Client: The target is bacterial phosphoribosylglycinamide formyltransferase 1: MVLLGGFGIIREPLLSACPKGILSYHHGDMRKYRGMPPGLWELYHGEKEIGITVQRIAAGLDCGVPIVEKHLPIHPHDTLGTLKARLRQEDEDMLYAALKKVADPSFQPTPLQSLGKVYTFPNLRQWLVLNLRIAARRRRGTRATRSAEDRQPPRQQAVVKAHD

My starting minibinder is: SPLEARLRALLFALGLAETEEEKERLRKQIEKVVEEMEKEIKENGKHANIKLIQIAKLMVELSKNGIPVIFFKN

Backbone model:
């Protein structure tokens, strides 16, 4: 029982059609960020990286079992649009990795011990704050880039890891 | 590409199929589209989404082994 692609909340008729579970993308680290929209609250809170999770879903928002996880950097010049585009570039690789794990009969995923806050769309004040924070980060990133010619450490590449 | 779009639609339909007859019909259609995409790459040097082809092949295999797969596009 395997699901490919991303969803909002899944309801009983679809869950009943897939009795062994459904796989779903979550653009976020489920320990910190559940719900929607992808990337917005990580940017709002100034995170240095964003998680990607393919989960086997349960009856609840982003409270399933992670199958594969990855973390990507959030760059100083990122907007919500550029971050979402980078996340989507990983979708097929993450999906393939998750399918390979589910196809392995010995694979036993580990449930999370804690779950993050459930987010929804920002109100007007939060939206304004988000945009001001994005602009400020872009300005600081521009200054940092001009000042740091040879000292910026190489970024570690994100590595897909399966949970056992 | 028109083949890629058709493949994504067939994969979605396979995930929702309720009868084994419908699943087998969809699996055969998916295999044909995959073969066409692979032929275009081999004969014309055309780039295609190789990962989507690999995903489609795995989804067909899982479906044959009684592990239903749902694929949502966007």
């Amino acid at each position: 029982m395997v699901l490919l692609g991303g969803f909002g909340i899944i309801r009983e008729p679809l869950l009943s059609a897939c009795p062994k579970g459904i796989l779903s993308y979550h653009h976020g680290d489920m320990r910190k960020y559940r719900g929607m929209p992808p990337g917005l609250w990580e940017l709002y809170h100034g995170e240095k990286e964003i998680g990607i999770t393919v989960q086997r879903i349960a009856a609840g928002l982003d409270c399933g079992v992670p199958i594969v996880e990855k973390h990507l950097p959030i760059h100083p010049h990122d907007t919500l649009g550029t971050l979402k585009a980078r996340l989507r570039q990983e979708d097929e690789d993450m999906l393939y990795a998750a399918l390979k794990k589910v196809a392995d009969p010995s694979f036993q995923p580990t449930p999370l011990q804690s779950l993050g806050k459930v987010y929804t769309f920002p109100n007007l004040r939060q939206w304004l704050v988000l945009n001001l924070r994005i602009a400020a980060r872009r300005r600081r990133g521009t200054r940092a880039t001009r000042s740091a010619e040879d000292r910026q450490p190489p970024r570690q590449q994100a590595v897909v890891k399966a949970h056992d | 590409s028109p083949l890629e779009a058709r493949l994504r639609a067939l994969l979605f339909a396979l995930g929702l199929a309720e009868t084994e007859e419908e699943k087998e019909r969809l699996r055969k259609q998916i295999e044909k589209v995959v073969e066409e995409m692979e032929k275009e790459i081999k004969e014309n040097g055309k780039h295609a989404n190789i990962k989507l082809i690999q995903i489609a092949k795995l989804m067909v295999e899982l479906s044959k082994n009684g592990i239903p797969v749902i694929f949502f596009k966007n």

What is the site like?

Consultant: On the target, it includes a strand, L23 to Y25, flanked by loop residues F7, I10, C18 and K20 to I22. One helix contributes L14 and A17. A helical stretch from D91 to A103 offers acidic D91, E92 and D93, then hydrophobic L95, Y96 and L99. All structures and judgments of binding here come from computation, not measurement. The starting binder, our initial working design, has no reliably predicted position on the target.

Client: In what direction, if any, would N49P, L58F and V69Y together move binding?

Consultant: Downward, in the prediction. They put a rigid proline and a tyrosine into binder loops and an aromatic ring onto helix 3. The binding arrangement stays uncertain, so contacts cannot explain the decline.

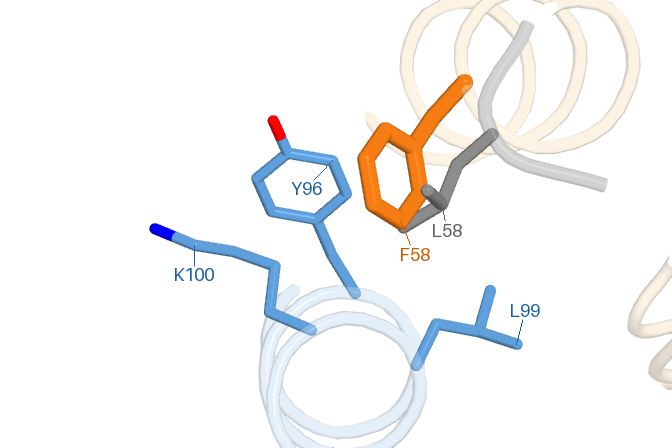
L58F near target Y96, L99 and K100, with the old side chain gray, the new one orange and target residues blue. The close-ups each come from a single predicted structure, whose polar contacts are dashed; only those that persist from model to model count as bonds in the text.

Client: Where does a design with I55F, I67V and I70L land relative to the working design?

Consultant: It is predicted to land below it. Position 55 on helix 3 grows, while 67 and 70 in the binder's tail loop shrink or change shape. All stay hydrophobic, but no dependable interface emerges to show which matters.

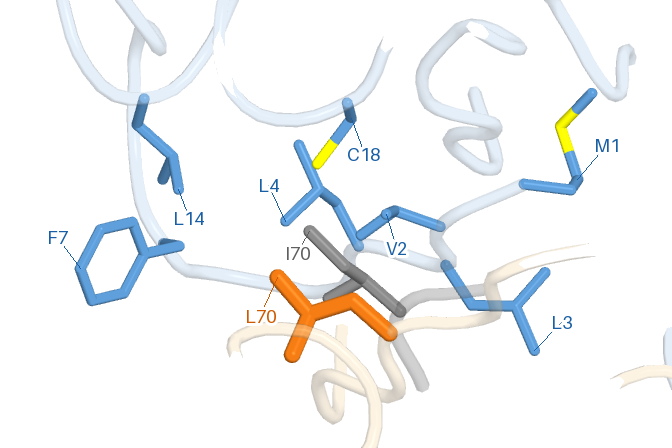
I70L with target residues including L4, F7, L14 and C18.

Client: After I55M, I67F and F72W, how well does it bind?

Consultant: Probably less well than before, by the prediction. Helix 3 gets a flexible methionine and the tail gets bulkier aromatics. The binder's placement is still unresolved, so I cannot point to a cause.

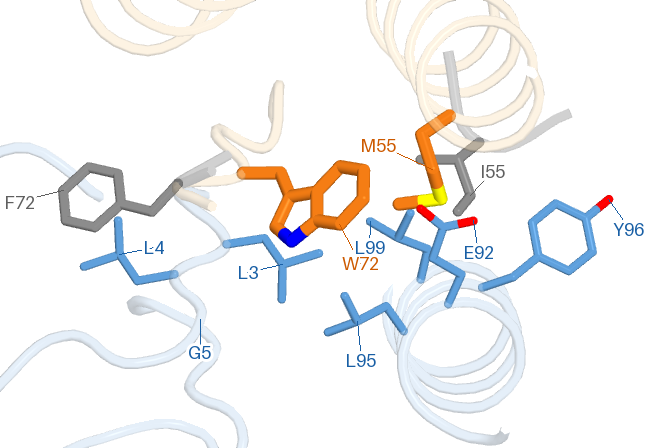
F72W and I55M with target residues including L4, E92, L95 and Y96.

Client: Could N49H, L52Y and L62F weaken the interaction?

Consultant: Yes, they are predicted to weaken it. Rings go into the loop before helix 3 and into the helix itself. Aromatics can bury more surface, but need a matching space, and there is no trustworthy model of how these sit.

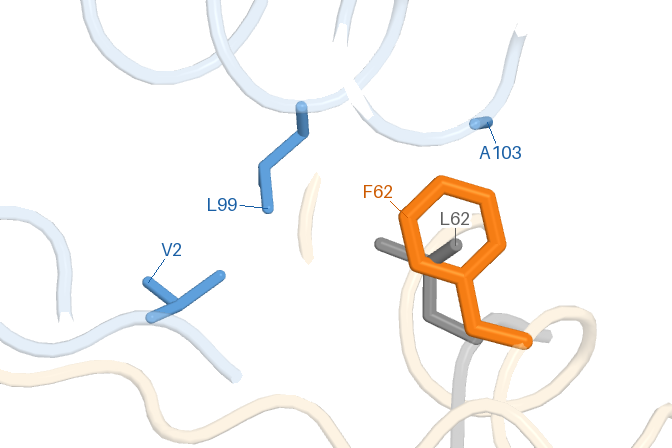
L62F with target V2, L99 and A103.

Client: Tell me what L58F alone does to affinity.

Consultant: It lowers the predicted affinity. Phenylalanine at this helix 3 position is therefore unfavorable even without other changes. Its rigid bulk may fit less well than leucine, though neither design docks clearly enough to confirm that.

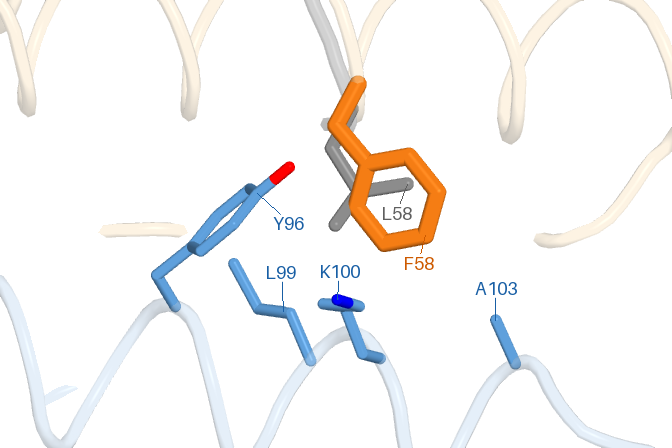
L58F with target Y96, L99, K100 and A103.

Client: Which way would I55D, L58I and V69F move binding?

Consultant: Downward, as modelled. Helix 3 gains a negative charge and an isoleucine, and the tail gains a ring. Aspartate is costly to bury and a poor helix former, but with grouped changes and uncertain docking, it is only a suspect.

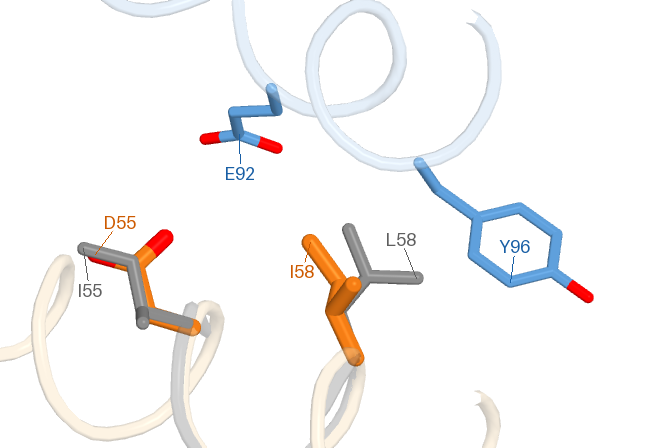
L58I and I55D near target E92 and Y96, with the old binder superimposed on the new pose.

Client: Where does the N49R design land?

Consultant: About on par in the prediction. A positive charge in this binder loop might seem suited to the target's acidic patch, but no credible interface appears. We keep the starting sequence.

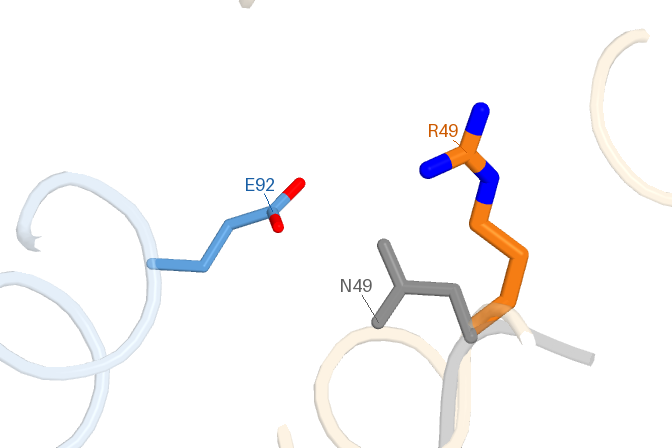
N49R with target E92.

Client: After F71I, how well does it bind?

Consultant: Probably better than before, and the prediction now places the binder with confidence. I71, in the tail, rests against the target's Y25 and L95, bridging strand and helix. I infer that a smaller, branched side chain fits between them better than a ring. Isoleucine also favors an extended backbone, which may help the tail lie along the strand. This becomes the working design.

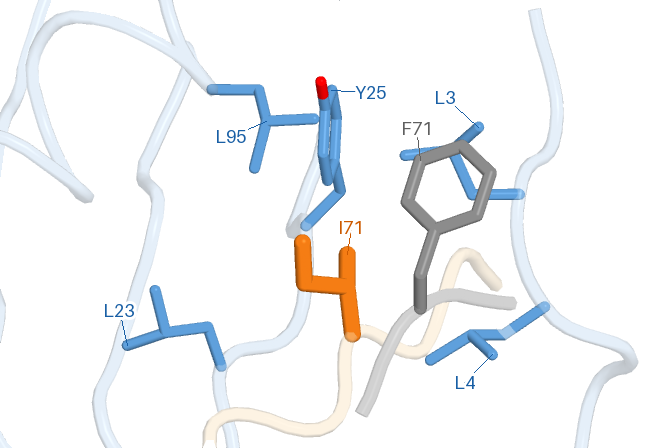
F71I with target residues including L23, Y25 and L95.

Client: Could K73L weaken the interaction?

Consultant: Yes, predicted binding weakens. The tail's K73 lies against the target's Y25 and forms a salt bridge with D91. Leucine keeps some hydrocarbon surface but lacks the reach and charge, and the binder's placement becomes uncertain again. Lysine seems suited to this mixed aromatic and acidic spot, and it stays.

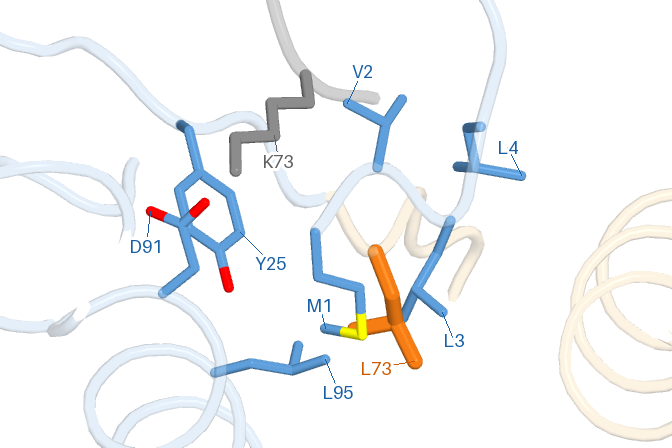
K73L near target Y25, D91 and L95, with the variant superimposed on the earlier design's pose.

Client: Tell me what K51S does to affinity.

Consultant: It lowers it, according to the prediction. From helix 3, K51 runs alongside the target's E92 and Y96 and pairs its charge with D93. Serine is short and neutral, so it probably replaces neither role, and the model no longer docks convincingly. The working design stands.

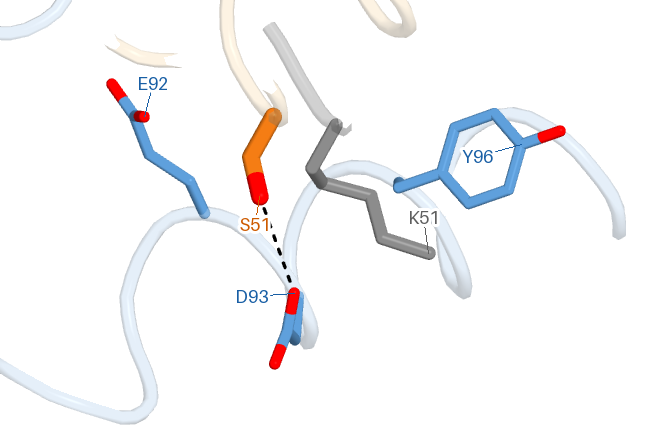
K51S with target E92, D93 and Y96.

Client: In what direction would L16M, K51R and F72L move binding?

Consultant: Upward, in the prediction. On helix 1, M16 settles against the target's L14, which leucine only grazed. R51 keeps lysine's contacts and salt bridge and also lies closely against target D93, plausibly helped by its broad charged tip.

In the tail, L72 retains contact with the target's L4, I10, I22 and S24, plus backbone hydrogen bonds to L23 and Y25. It gives up contact with target F7 and a hydrogen bond to S24, while binder I71 leaves target Y25. No single change can be credited, and all three carry forward.

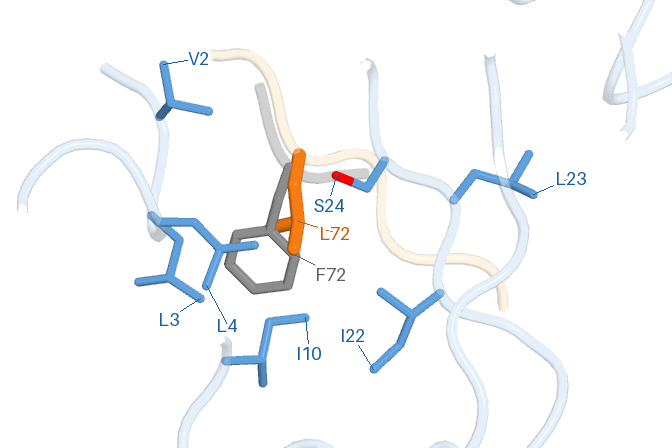
F72L with target residues including L4, I10, I22 and S24.

Client: Where does a design with R8T, N49R and K73L land?

Consultant: Far below the working design in predicted binding, with no reliable placement. R8T removes helix 1's salt bridge to the target's E92. K73L replaces the lysine resting on target Y25, and N49R alters a loop residue that only brushes E92. K73L is unfavorable alone and N49R about neutral, but those results come from earlier designs, so the blame cannot be divided. None is kept.

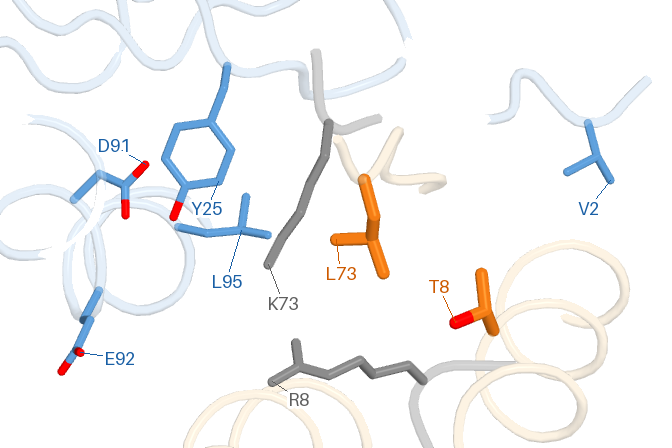
K73L and R8T with target residues including Y25, D91 and E92.

Client: After V69P, how well does it bind?

Consultant: Probably less well, as computed. This tail position keeps its contacts with the target's L23 and L99 and adds M1. Elsewhere, binder M16 loses target L14, and binder I55 loses target L99. Proline restricts the backbone, so in this setting it may shift how the helices sit. Valine stays.

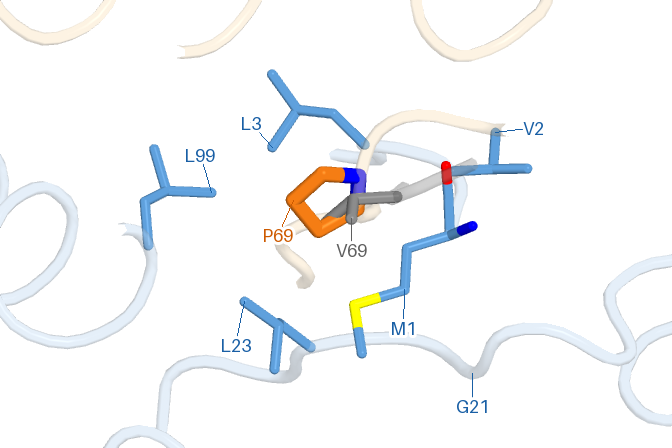
V69P with target residues including M1, L23 and L99.

Client: Could R8Y, P68A and V69P together weaken the interaction?

Consultant: Unlikely; they are predicted to strengthen it. Y8 replaces the salt bridge to the target's E92 with a hydrogen bond. A68 skims target K20, where proline skimmed G21. P69 keeps target L23 and L99 and adds K20 and V102. Binder I67 also gains target K20 and I71 gains L99, although L72 loses I10.

Since V69P alone is unfavorable, context matters. Perhaps moving the proline along avoids two stiff residues in a row, but Y8 could equally account for the gain. All three join the working design.

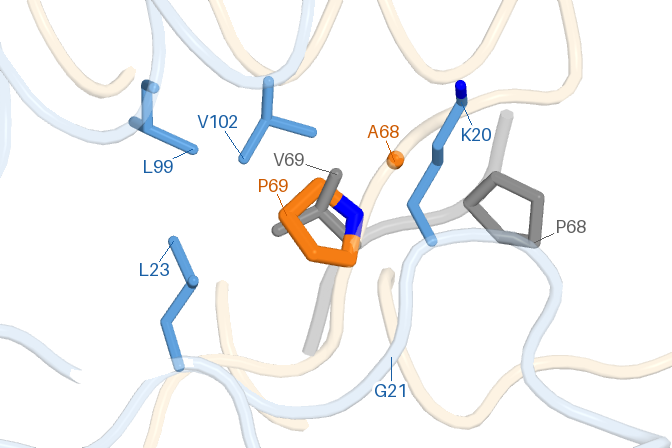
V69P and P68A with target K20, G21, L23, L99 and V102.

Client: Tell me what I70A does to affinity.

Consultant: It raises the predicted affinity. Alanine gives up isoleucine's contact with the target's C18, but still touches I22 and keeps the backbone hydrogen bonds to G21 and L23. Binder M16 now reaches target A17 and C18, and binder I71 gains target L23. In exchange, binder L58 loses target K100, and I67 and P69 lose K20.

My inference is that trimming position 70 makes room for helix 1 while preserving the strand pairing. A70 carries forward.

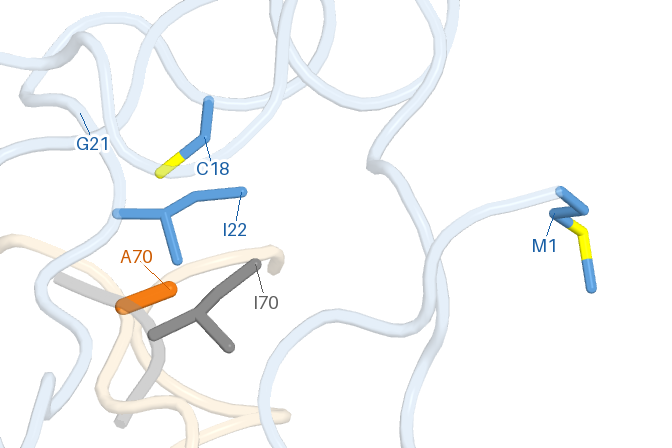
I70A with target M1, C18, G21 and I22.

Client: Which way, if any, would E18Q move binding?

Consultant: Predicted binding stays about where it is. In the loop after helix 1, E18 makes only glancing contact with the target's A17. Glutamine's amide can donate a hydrogen bond, and it forms one with that residue's backbone, but binder M16 loses its contact there. The two effects may cancel. We keep E18.

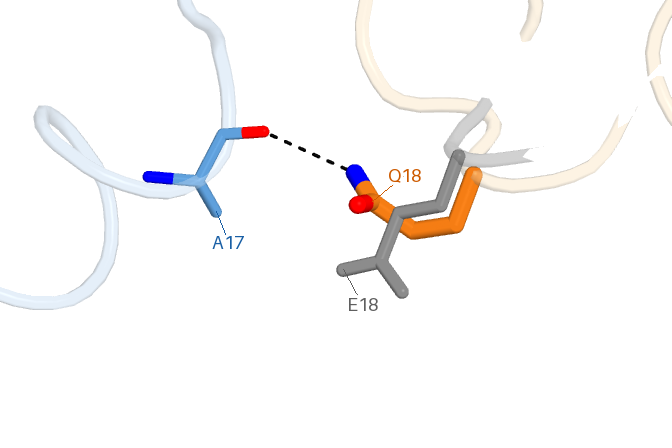
E18Q with target A17.

Client: Which design is best overall?

Consultant: The one carrying R8Y, L16M, K51R, P68A, V69P, I70A, F71I and F72L. It has a confidently modelled interface and is predicted to bind far better than the start: SPLEARLYALLFALGMAETEEEKERLRKQIEKVVEEMEKEIKENGKHANIRLIQIAKLMVELSKNGIAPAILKN

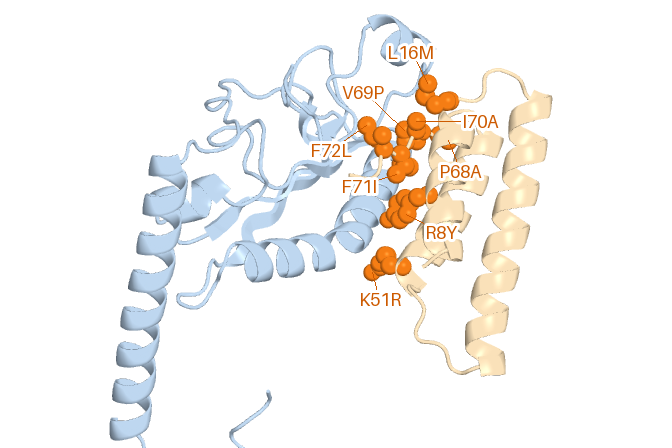
The final complex, with the target pale blue, the binder pale orange and side chains that differ from the start as orange spheres.

Client: What does this target want from a binder?

Consultant: The predictions favor a tail that pairs with the target's strand through the backbones of binder positions 70 and 72. Its side chains are compact and hydrophobic: P69 against target L23 and L99, a small A70 against I22, I71 between L23 and L95, and L72 against F7, I10 and I22.

They also favor broad coverage of the target's helices. Binder Q54, I55, L58, M59 and L62 supply a mostly hydrophobic face across target L95, Y96, L99 and A103, while flexible M16 covers target L14, A17 and C18. Around the acidic patch, they favor long, positive side chains at binder 51 and 73, meeting target D93 and Y25 respectively. Binder Y8 and N49 provide hydrogen bonds to target E92.

They argue against phenylalanine at binder 58 or 71, isoleucine's bulk at 70, short or neutral replacements like serine at 51 and leucine at 73, and proline at 69 without accompanying changes.